# Recognition of a cyclophilin TM1367-like domain by a nanobody

The target is a cyclophilin TM1367-like domain-containing protein from Chloroflexota.

Target sequence: MTRIIIISSDSIQLEAELNDTATADAIWNTLPYEARGSTWGDELYFAIPEELNLDLENGQDVVEIGDLGYWPVGNAFCIFFGSTPASTDERPRPASPVTVVGKVLGDATRLREVRAGVLVYVNKKV

Starting nanobody, numbered sequentially along the chain: QVQLQESGGGLVQPGGSLRLSCAASGTDVSDNDVGWYRQAPGKERELVASIDGSDWTLYAESVEGRFTISRDNVKNTLYLQMNSLKPEDTAMYYCRDYGGRSWGQGTQVTVSS

Co-folded model of the target and the binder:
Amino acid sequence: MTRIIIISSDSIQLEAELNDTATADAIWNTLPYEARGSTWGDELYFAIPEELNLDLENGQDVVEIGDLGYWPVGNAFCIFFGSTPASTDERPRPASPVTVVGKVLGDATRLREVRAGVLVYVNKKV
Amino acid sequence: QVQLQESGGGLVQPGGSLRLSCAASGTDVSDNDVGWYRQAPGKERELVASIDGSDWTLYAESVEGRFTISRDNVKNTLYLQMNSLKPEDTAMYYCRDYGGRSWGQGTQVTVSS
């Protein structure tokens, strides 16, 4: 079953595919919502309005450009589009391990145009 | 244009303290992720501490508990309070505004007997 979400702001709209993790299932069931985005290097993240309280599923401390993450520390949805302040090379490194819950379809580096504090909308594509 | 100007470095004895300042213009430290990096001679530049627009902070393991990053949004200034300094902390310290992809020119910290 393919689950596609739409991540949008005033300046950009991206599609992403959720994977089959239980964490991705939980995230899907919170949609739609809006949140204020924060940036941390080439990572856009925002708090999920509903506390998921999930443990890591195969937690990753290095991810790929375009990956979607669940960060338990902040109860946050994360989108990685390049290196972060924690990175030692070009690969994105979250501040602490995340569950990878999906991947952006297309070019995630378009998120470099998004500023911290922007409203982000997350919707199901049905 | 983003400009970052570090100050507050100097020579200090082991166990001493310094407070580094980074005055910013052309960017708003309250909106972007900003941080301190350091580079010792012959080594790669490394992250020391970062703070983002949500006031979330990250510290390098080697400085956690000894250093504190903070900012003053009215003065548009980033700070690094450095306590219990060790010779290993000797380096050029840089502030960085990740959103503007800018670095300061650096301020030297030397910890020596």
């Amino acid at each position: 079953m393919t689950r596609i979400i739409i991540i949008s702001s005033d300046s950009i709209q991206l599609e992403a595919e959720l994977n089959d993790t239980a964490t991705a299932d939980a995230i899907w069931n919170t949609l739609p919502y809006e949140a204020r985005g924060s940036t941390w290097g080439d990572e856009l993240y925002f708090a999920i309005p509903e506390e998921l309280n999930l443990d890591l599923e195969n937690g990753q401390d290095v991810v790929e450009i375009g990956d979607l993450g669940y960060w338990p520390v902040g109860n946050a949805f994360c989108i990685f589009f390049g290196s972060t302040p924690a990175s030692t090379d070009e690969r994105p490194r979250p501040a602490s391990p995340v569950t990878v819950v999906g991947k952006v379809l297309g070019d995630a580096t378009r998120l470099r145009e998004v500023r911290a504090g922007v409203l982000v909308y997350v919707n199901k594509k049905v | 244009q983003v400009q970052l100007q570090e100050s507050g470095g100097g020579l200090v004895q082991p166990g001493g303290s310094l407070r580094l300042s980074c005055a910013a213009s052309g960017t708003d430290v309250s909106d972007n992720d900003v941080g301190w990096y350091r580079q010792a001679p012959g080594k790669e530049r490394e992250l020391v501490a970062s703070i983002d627009g949500s006031d979330w902070t990250l510290y390098a393991e080697s400085v956690e508990g000894r250093f504190t990053i903070s900012r003053d949004n009215v003065k548009n200034t980033l700070y690094l309070q450095m306590n219990s300094l060790k010779p290993e902390d000797t380096a050029m310290y840089y502030c960085r505004d990740y959103g503007g992809r800018s670095w300061g020119q650096g301020t030297q910290v030397t910890v020596s007997s």

All structures and binding outcomes here are predictions from modelled interfaces, not measurements.

## 1. Y98R

Once Y98R is introduced in CDR3, the predicted interaction with the target weakens sharply. The binder's Y98 rests against target loop residues G41, T84 and P85 and hydrogen-bonds to S83. With arginine, the nanobody cannot be placed reliably on the target. A flexible, charged chain is probably a poor substitute for a flat ring against these loops.

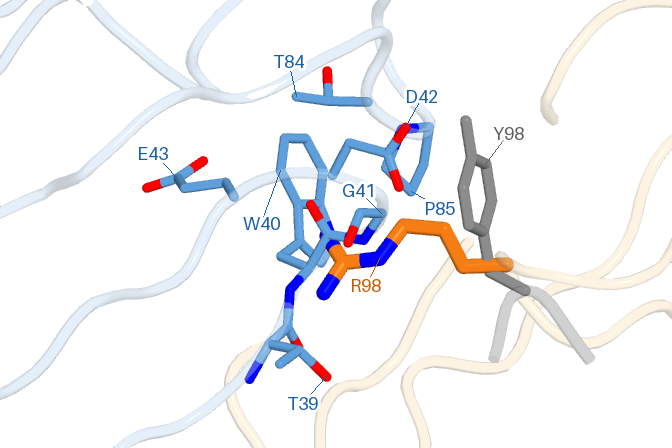
Y98R overlaid on the earlier design's pose near target G41, T84 and P85, with the old side chain gray, the new one orange and target residues blue. Here and below, any dashes link polar atoms that lie close in one sampled model; the description keeps to bonds found in a majority of the models.

## 2. L58Y

Against the starting design, L58Y in CDR2 has the advantage in predicted binding. Tyrosine keeps leucine's contacts with target W40 and A95, and the binder's framework residue L47 now also meets W40. The broader ring may cover this nonpolar patch more fully. This mutant becomes the current lead.

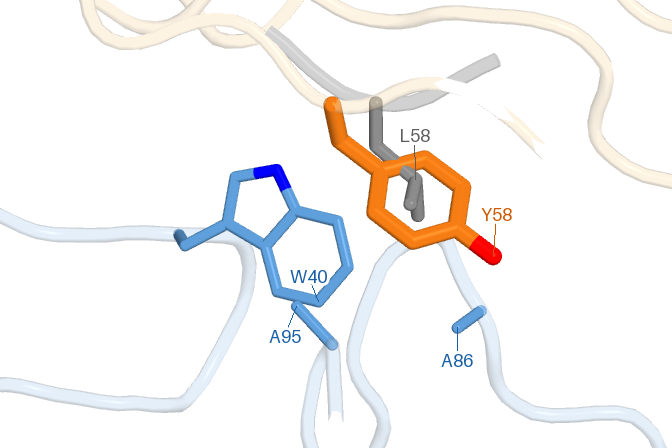
L58Y beside target W40, A86 and A95.

## 3. Y58N

With Y58N, the binder is expected to bind far less avidly than the current lead. Asparagine still touches target W40 but loses A95. Both leucine and tyrosine span the two, suggesting that the position needs more reach and nonpolar surface than a small amide offers. Y58 stays.

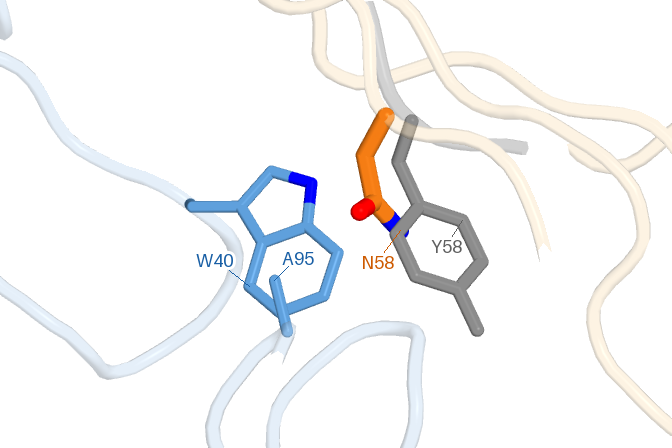
Y58N beside target W40 and A95.

## 4. W56Y

As a variant of the current lead, the CDR2 mutant W56Y is predicted to bind about equally well. Tyrosine retains tryptophan's contacts with target W71 and A95 but gives up W40. Elsewhere, binder D52 picks up W40 and Y58 picks up target A86, while L47 loses both. A smaller ring seems adequate, perhaps because its neighbours compensate. With no clear gain, W56 is retained.

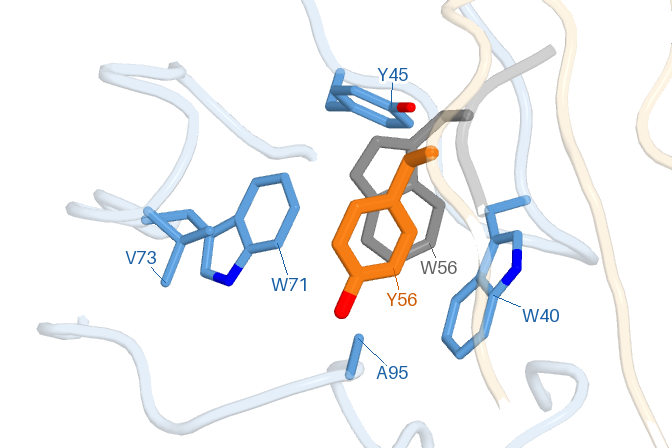
W56Y among target W40, W71 and A95.

## 5. D33E

Predicted binding with D33E, in CDR1, worsens. Like aspartate, glutamate lies against target W40 and hydrogen-bonds to the backbone of G41, and it adds a hydrogen bond to T39. The contacts alone do not explain the decline, though the longer chain may fit awkwardly so close to the target's backbone. D33 stays for now.

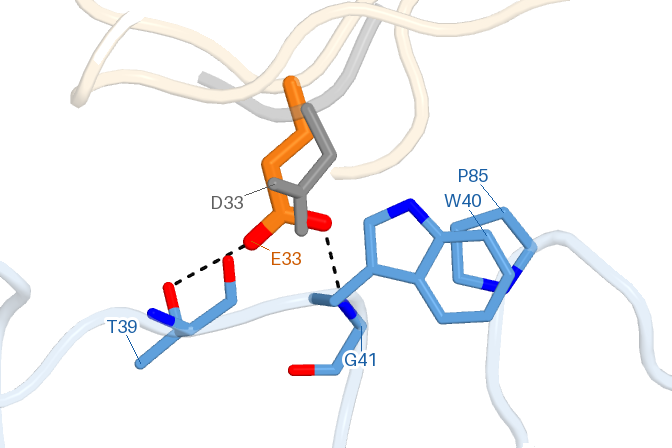
D33E next to target T39, W40 and G41.

## 6. S50I

Within the binder's CDR2, the S50I change greatly decreases predicted affinity. Serine hydrogen-bonds to target W40, whereas the isoleucine mutant yields no dependable model of the complex. Isoleucine cannot form that side-chain bond, and its branched bulk may not fit. The current lead keeps S50.

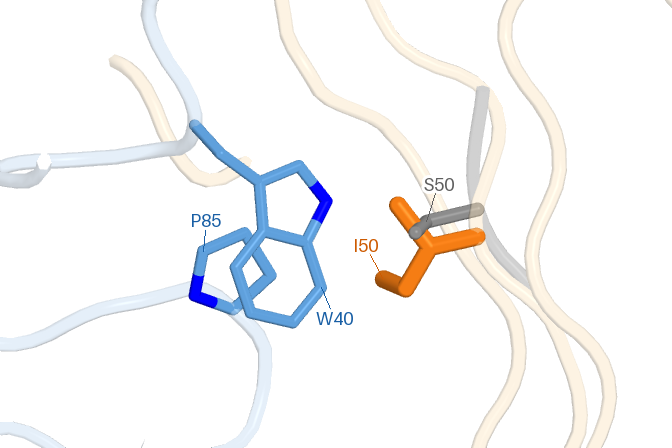
S50I near target W40 and P85.

## 7. D52S

Once D52S is introduced in CDR2, the modelled interaction weakens. Aspartate hydrogen-bonds to Y45, on a target strand. Serine loses this bond and only grazes T39 and W40. It is polar but probably too short to reach the tyrosine, and the mutation is dropped.

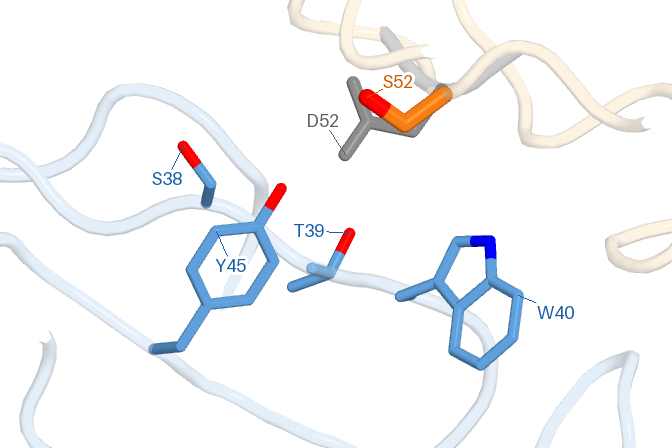
D52S near target T39, W40 and Y45.

## 8. D33L

Between D33L and the current lead, predicted binding favors the lead by a wide margin. Aspartate's contact with target W40 and its bond to the G41 backbone give way to a complex with no well-defined arrangement. Leucine resembles aspartate in shape but has no polar side-chain atoms, so it may cover backbone groups without satisfying them.

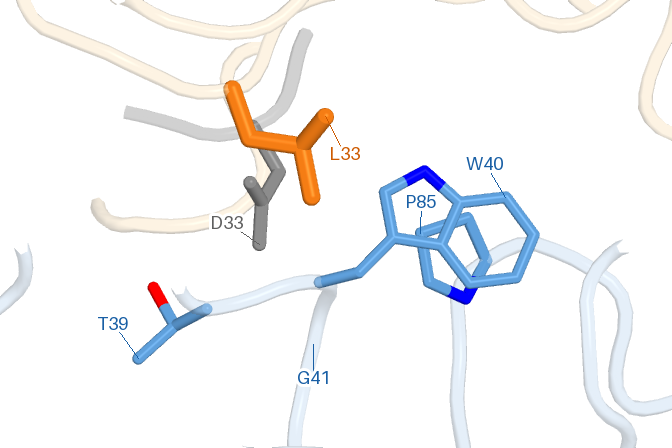
D33L near target T39, W40 and G41.

## 9. D33T

With D33T, the binder is expected to bind more avidly. Threonine preserves the W40 contact and the G41 backbone bond, and adds a hydrogen bond to the target's T39 backbone and a contact with P85. Its compact pairing of hydroxyl and methyl appears to suit a spot where polar backbone lies beside nonpolar rings. The current lead now carries T33 and Y58.

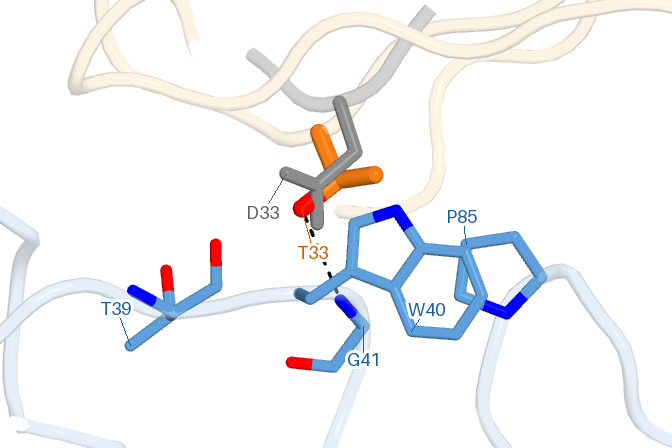
D33T among target T39, W40, G41 and P85.

## 10. Y98K

As a variant of the current lead, Y98K is predicted to be a much weaker binder. In the lead, Y98 lies along target G41, S83, T84 and P85 and hydrogen-bonds to the T84 backbone. Lysine, like arginine, leaves the binding mode unresolved. The target's acidic D42 is nearby, yet positive charge does not appear to make up for the ring. Y98 stays.

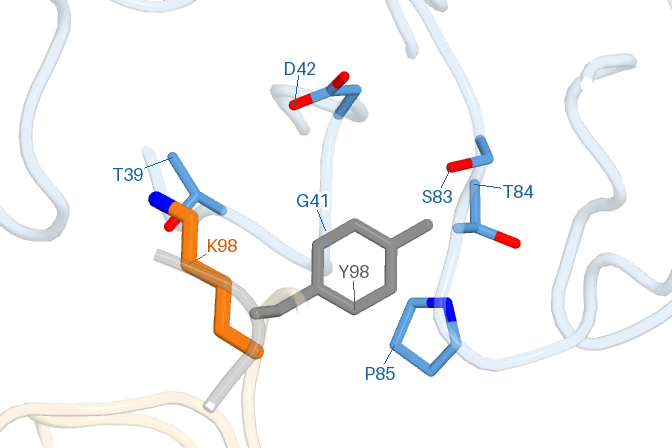
Y98K near target G41, D42, S83, T84 and P85.

## 11. D52N and W56F

Predicted binding with D52N and W56F together improves. Asparagine keeps the hydrogen bond to target Y45, adds one to the T39 backbone and touches W40. Its amide can donate as well as accept hydrogen bonds, which may help here. Phenylalanine maintains tryptophan's contacts with W40, W71 and A95.

Elsewhere, binder T33, Y58 and R101 gain contacts with target G41, A86 and R112, respectively. Binder L47 loses A86, and Y37 loses a bond to the target's P85 backbone. Neither mutation can be credited alone, and both enter the current lead.

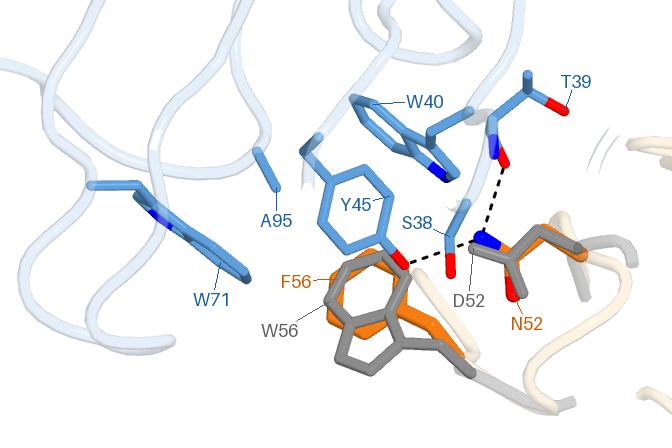
D52N and W56F with target T39, W40, Y45, W71 and A95.

## 12. F56M and Y58W

Within the binder, the combined F56M and Y58W changes decrease predicted affinity. Methionine keeps target W40 and W71 but loses A95. Tryptophan keeps W40 and A95 and hydrogen-bonds to the A95 backbone, but loses A86.

Binder Y37 and Y98 gain bonds to the target's backbone and L47 regains A86, while T33, S50 and R101 each lose some contact. The cost could lie in the missing ring at 56, the larger ring at 58, or both. Neither is kept.

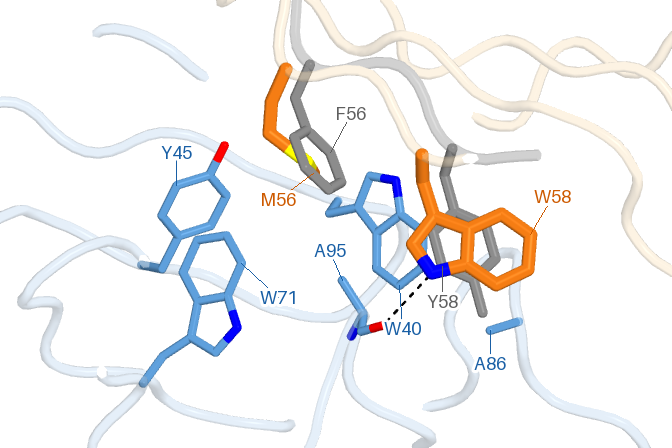
F56M and Y58W with target W40, W71, A86 and A95.

## 13. T33N

Once T33N is introduced, the predicted interaction weakens. Asparagine retains target W40 and the G41 backbone bond, but loses the T39 bond and threonine's close fit against G41 and P85. Since asparagine is also neutral, threonine's advantage probably involves its shape and not merely the removal of aspartate's charge. T33 stays.

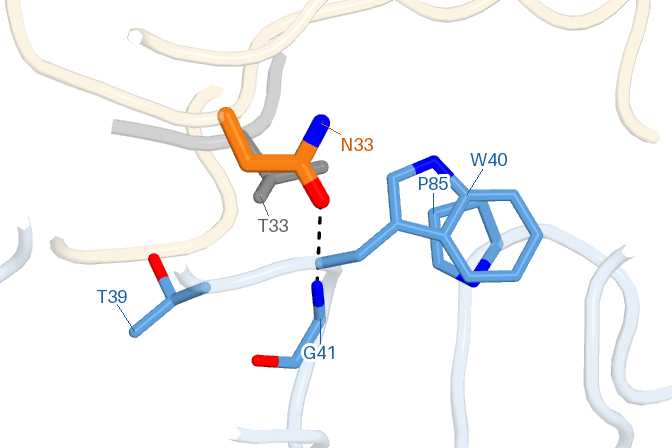
T33N among target T39, W40, G41 and P85.

## 14. S50K and Y58G

Set against the current lead, S50K with Y58G is at a large disadvantage in predicted binding. In the lead, S50 touches target P85, and Y58 covers W40, A86 and A95. The double mutant has no convincing bound arrangement. Lysine may crowd a small site, while glycine removes the ring altogether. Their effects cannot be separated, and both are dropped.

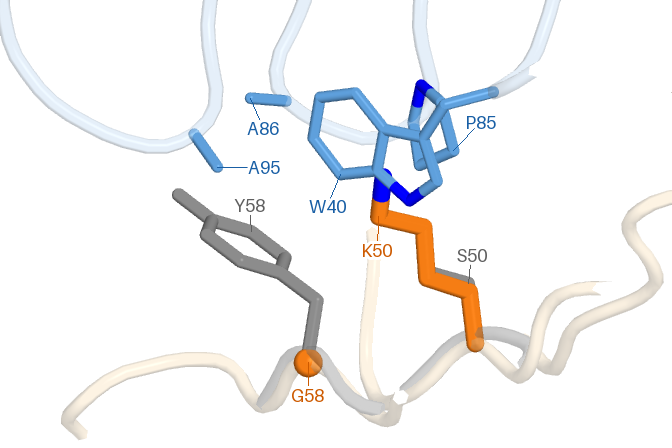
S50K and Y58G overlaid on the earlier design's pose near target W40, P85, A86 and A95.

## 15. Y98L

With Y98L, the binder is expected to bind far less avidly. Leucine keeps tyrosine's contacts with target G41 and P85 but loses T84, and binder T33 loses some contact with G41. Leucine is uncharged, so the earlier losses at 98 probably reflect more than charge, and a broad ring seems to matter. The current lead is unchanged.

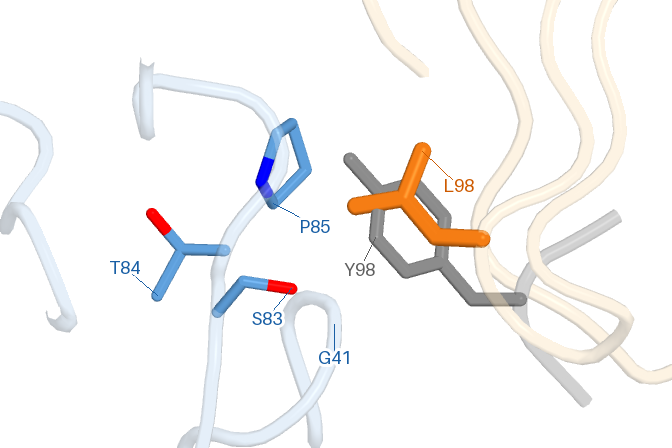
Y98L beside target G41, T84 and P85.

## 16. F56I

As a variant of the current lead, F56I is predicted to be a far weaker binder. Phenylalanine meets target W40, W71 and A95, whereas isoleucine merely brushes Y45. Target P85 also gains contact with binder Y58 and loses it with T33. A short, branched chain apparently cannot span the patch that all three aromatic residues reach. F56 stays.

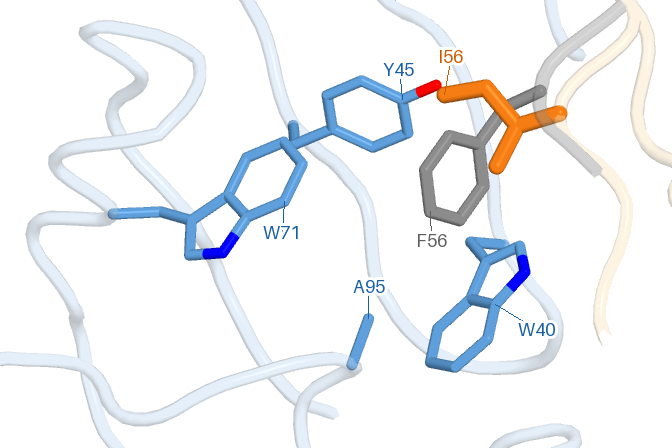
F56I among target W40, Y45, W71 and A95.

## 17. Y98W

Predicted binding with Y98W improves. Tryptophan keeps the contacts with target G41, T84 and P85 and adds a hydrogen bond to the S83 backbone, which tyrosine does not make in the current lead. Binder Y58 gains P85, while F56 loses W71. The indole plausibly helps by combining a wide flat face with a hydrogen-bond donor. W98 is carried forward.

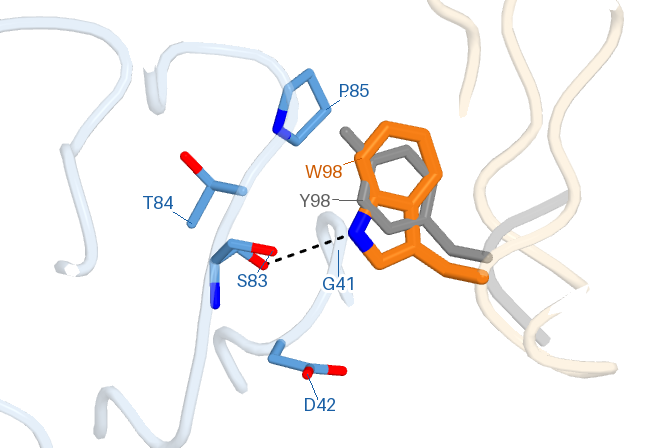
Y98W beside target G41, S83, T84 and P85.

## The resulting design

The best design overall carries D33T, D52N, W56F, L58Y and Y98W. It is predicted to bind far better than the starting nanobody, and its interface is modelled with confidence.

Final sequence: QVQLQESGGGLVQPGGSLRLSCAASGTDVSDNTVGWYRQAPGKERELVASINGSDFTYYAESVEGRFTISRDNVKNTLYLQMNSLKPEDTAMYYCRDWGGRSWGQGTQVTVSS

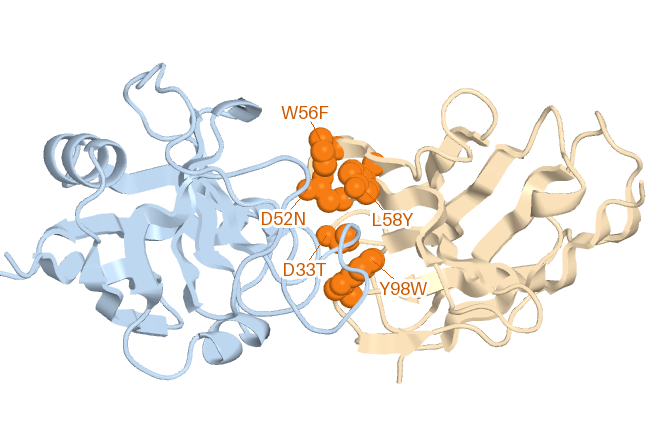
The final complex, with the target pale blue, the binder pale orange and the side chains that differ from the start shown as orange spheres.

## What the target wants from a binder

The predictions favor a binder that gathers around target W40 and P85, covering nonpolar surfaces with rings and meeting nearby polar groups with compact side chains.

Three binder positions supply the rings. Position 98 favors tryptophan, then tyrosine, against target G41, T84 and P85. Position 58 favors tyrosine over leucine across W40 and A95. Position 56 accepts phenylalanine, tyrosine or tryptophan near A95.

Among the polar positions, 33 favors threonine, which bonds to the target's T39 and G41 backbone. Position 52 appears to need enough reach to bond to Y45, as aspartate and asparagine do, although asparagine was tried only alongside W56F. Position 50 is best left as serine. Binder S54 bonds to target S38, L47 touches P85, and R101 forms a salt bridge with D42 despite lying near the like-charged R112, but these three positions were never varied.

The predictions argue against arginine, lysine or leucine at 98, isoleucine at 50 or 56, asparagine at 58, serine at 52, and leucine, glutamate or asparagine in place of T33. An added hydrogen bond or a more hydrophobic side chain does not by itself improve predicted binding, and shape appears to matter as much as chemistry.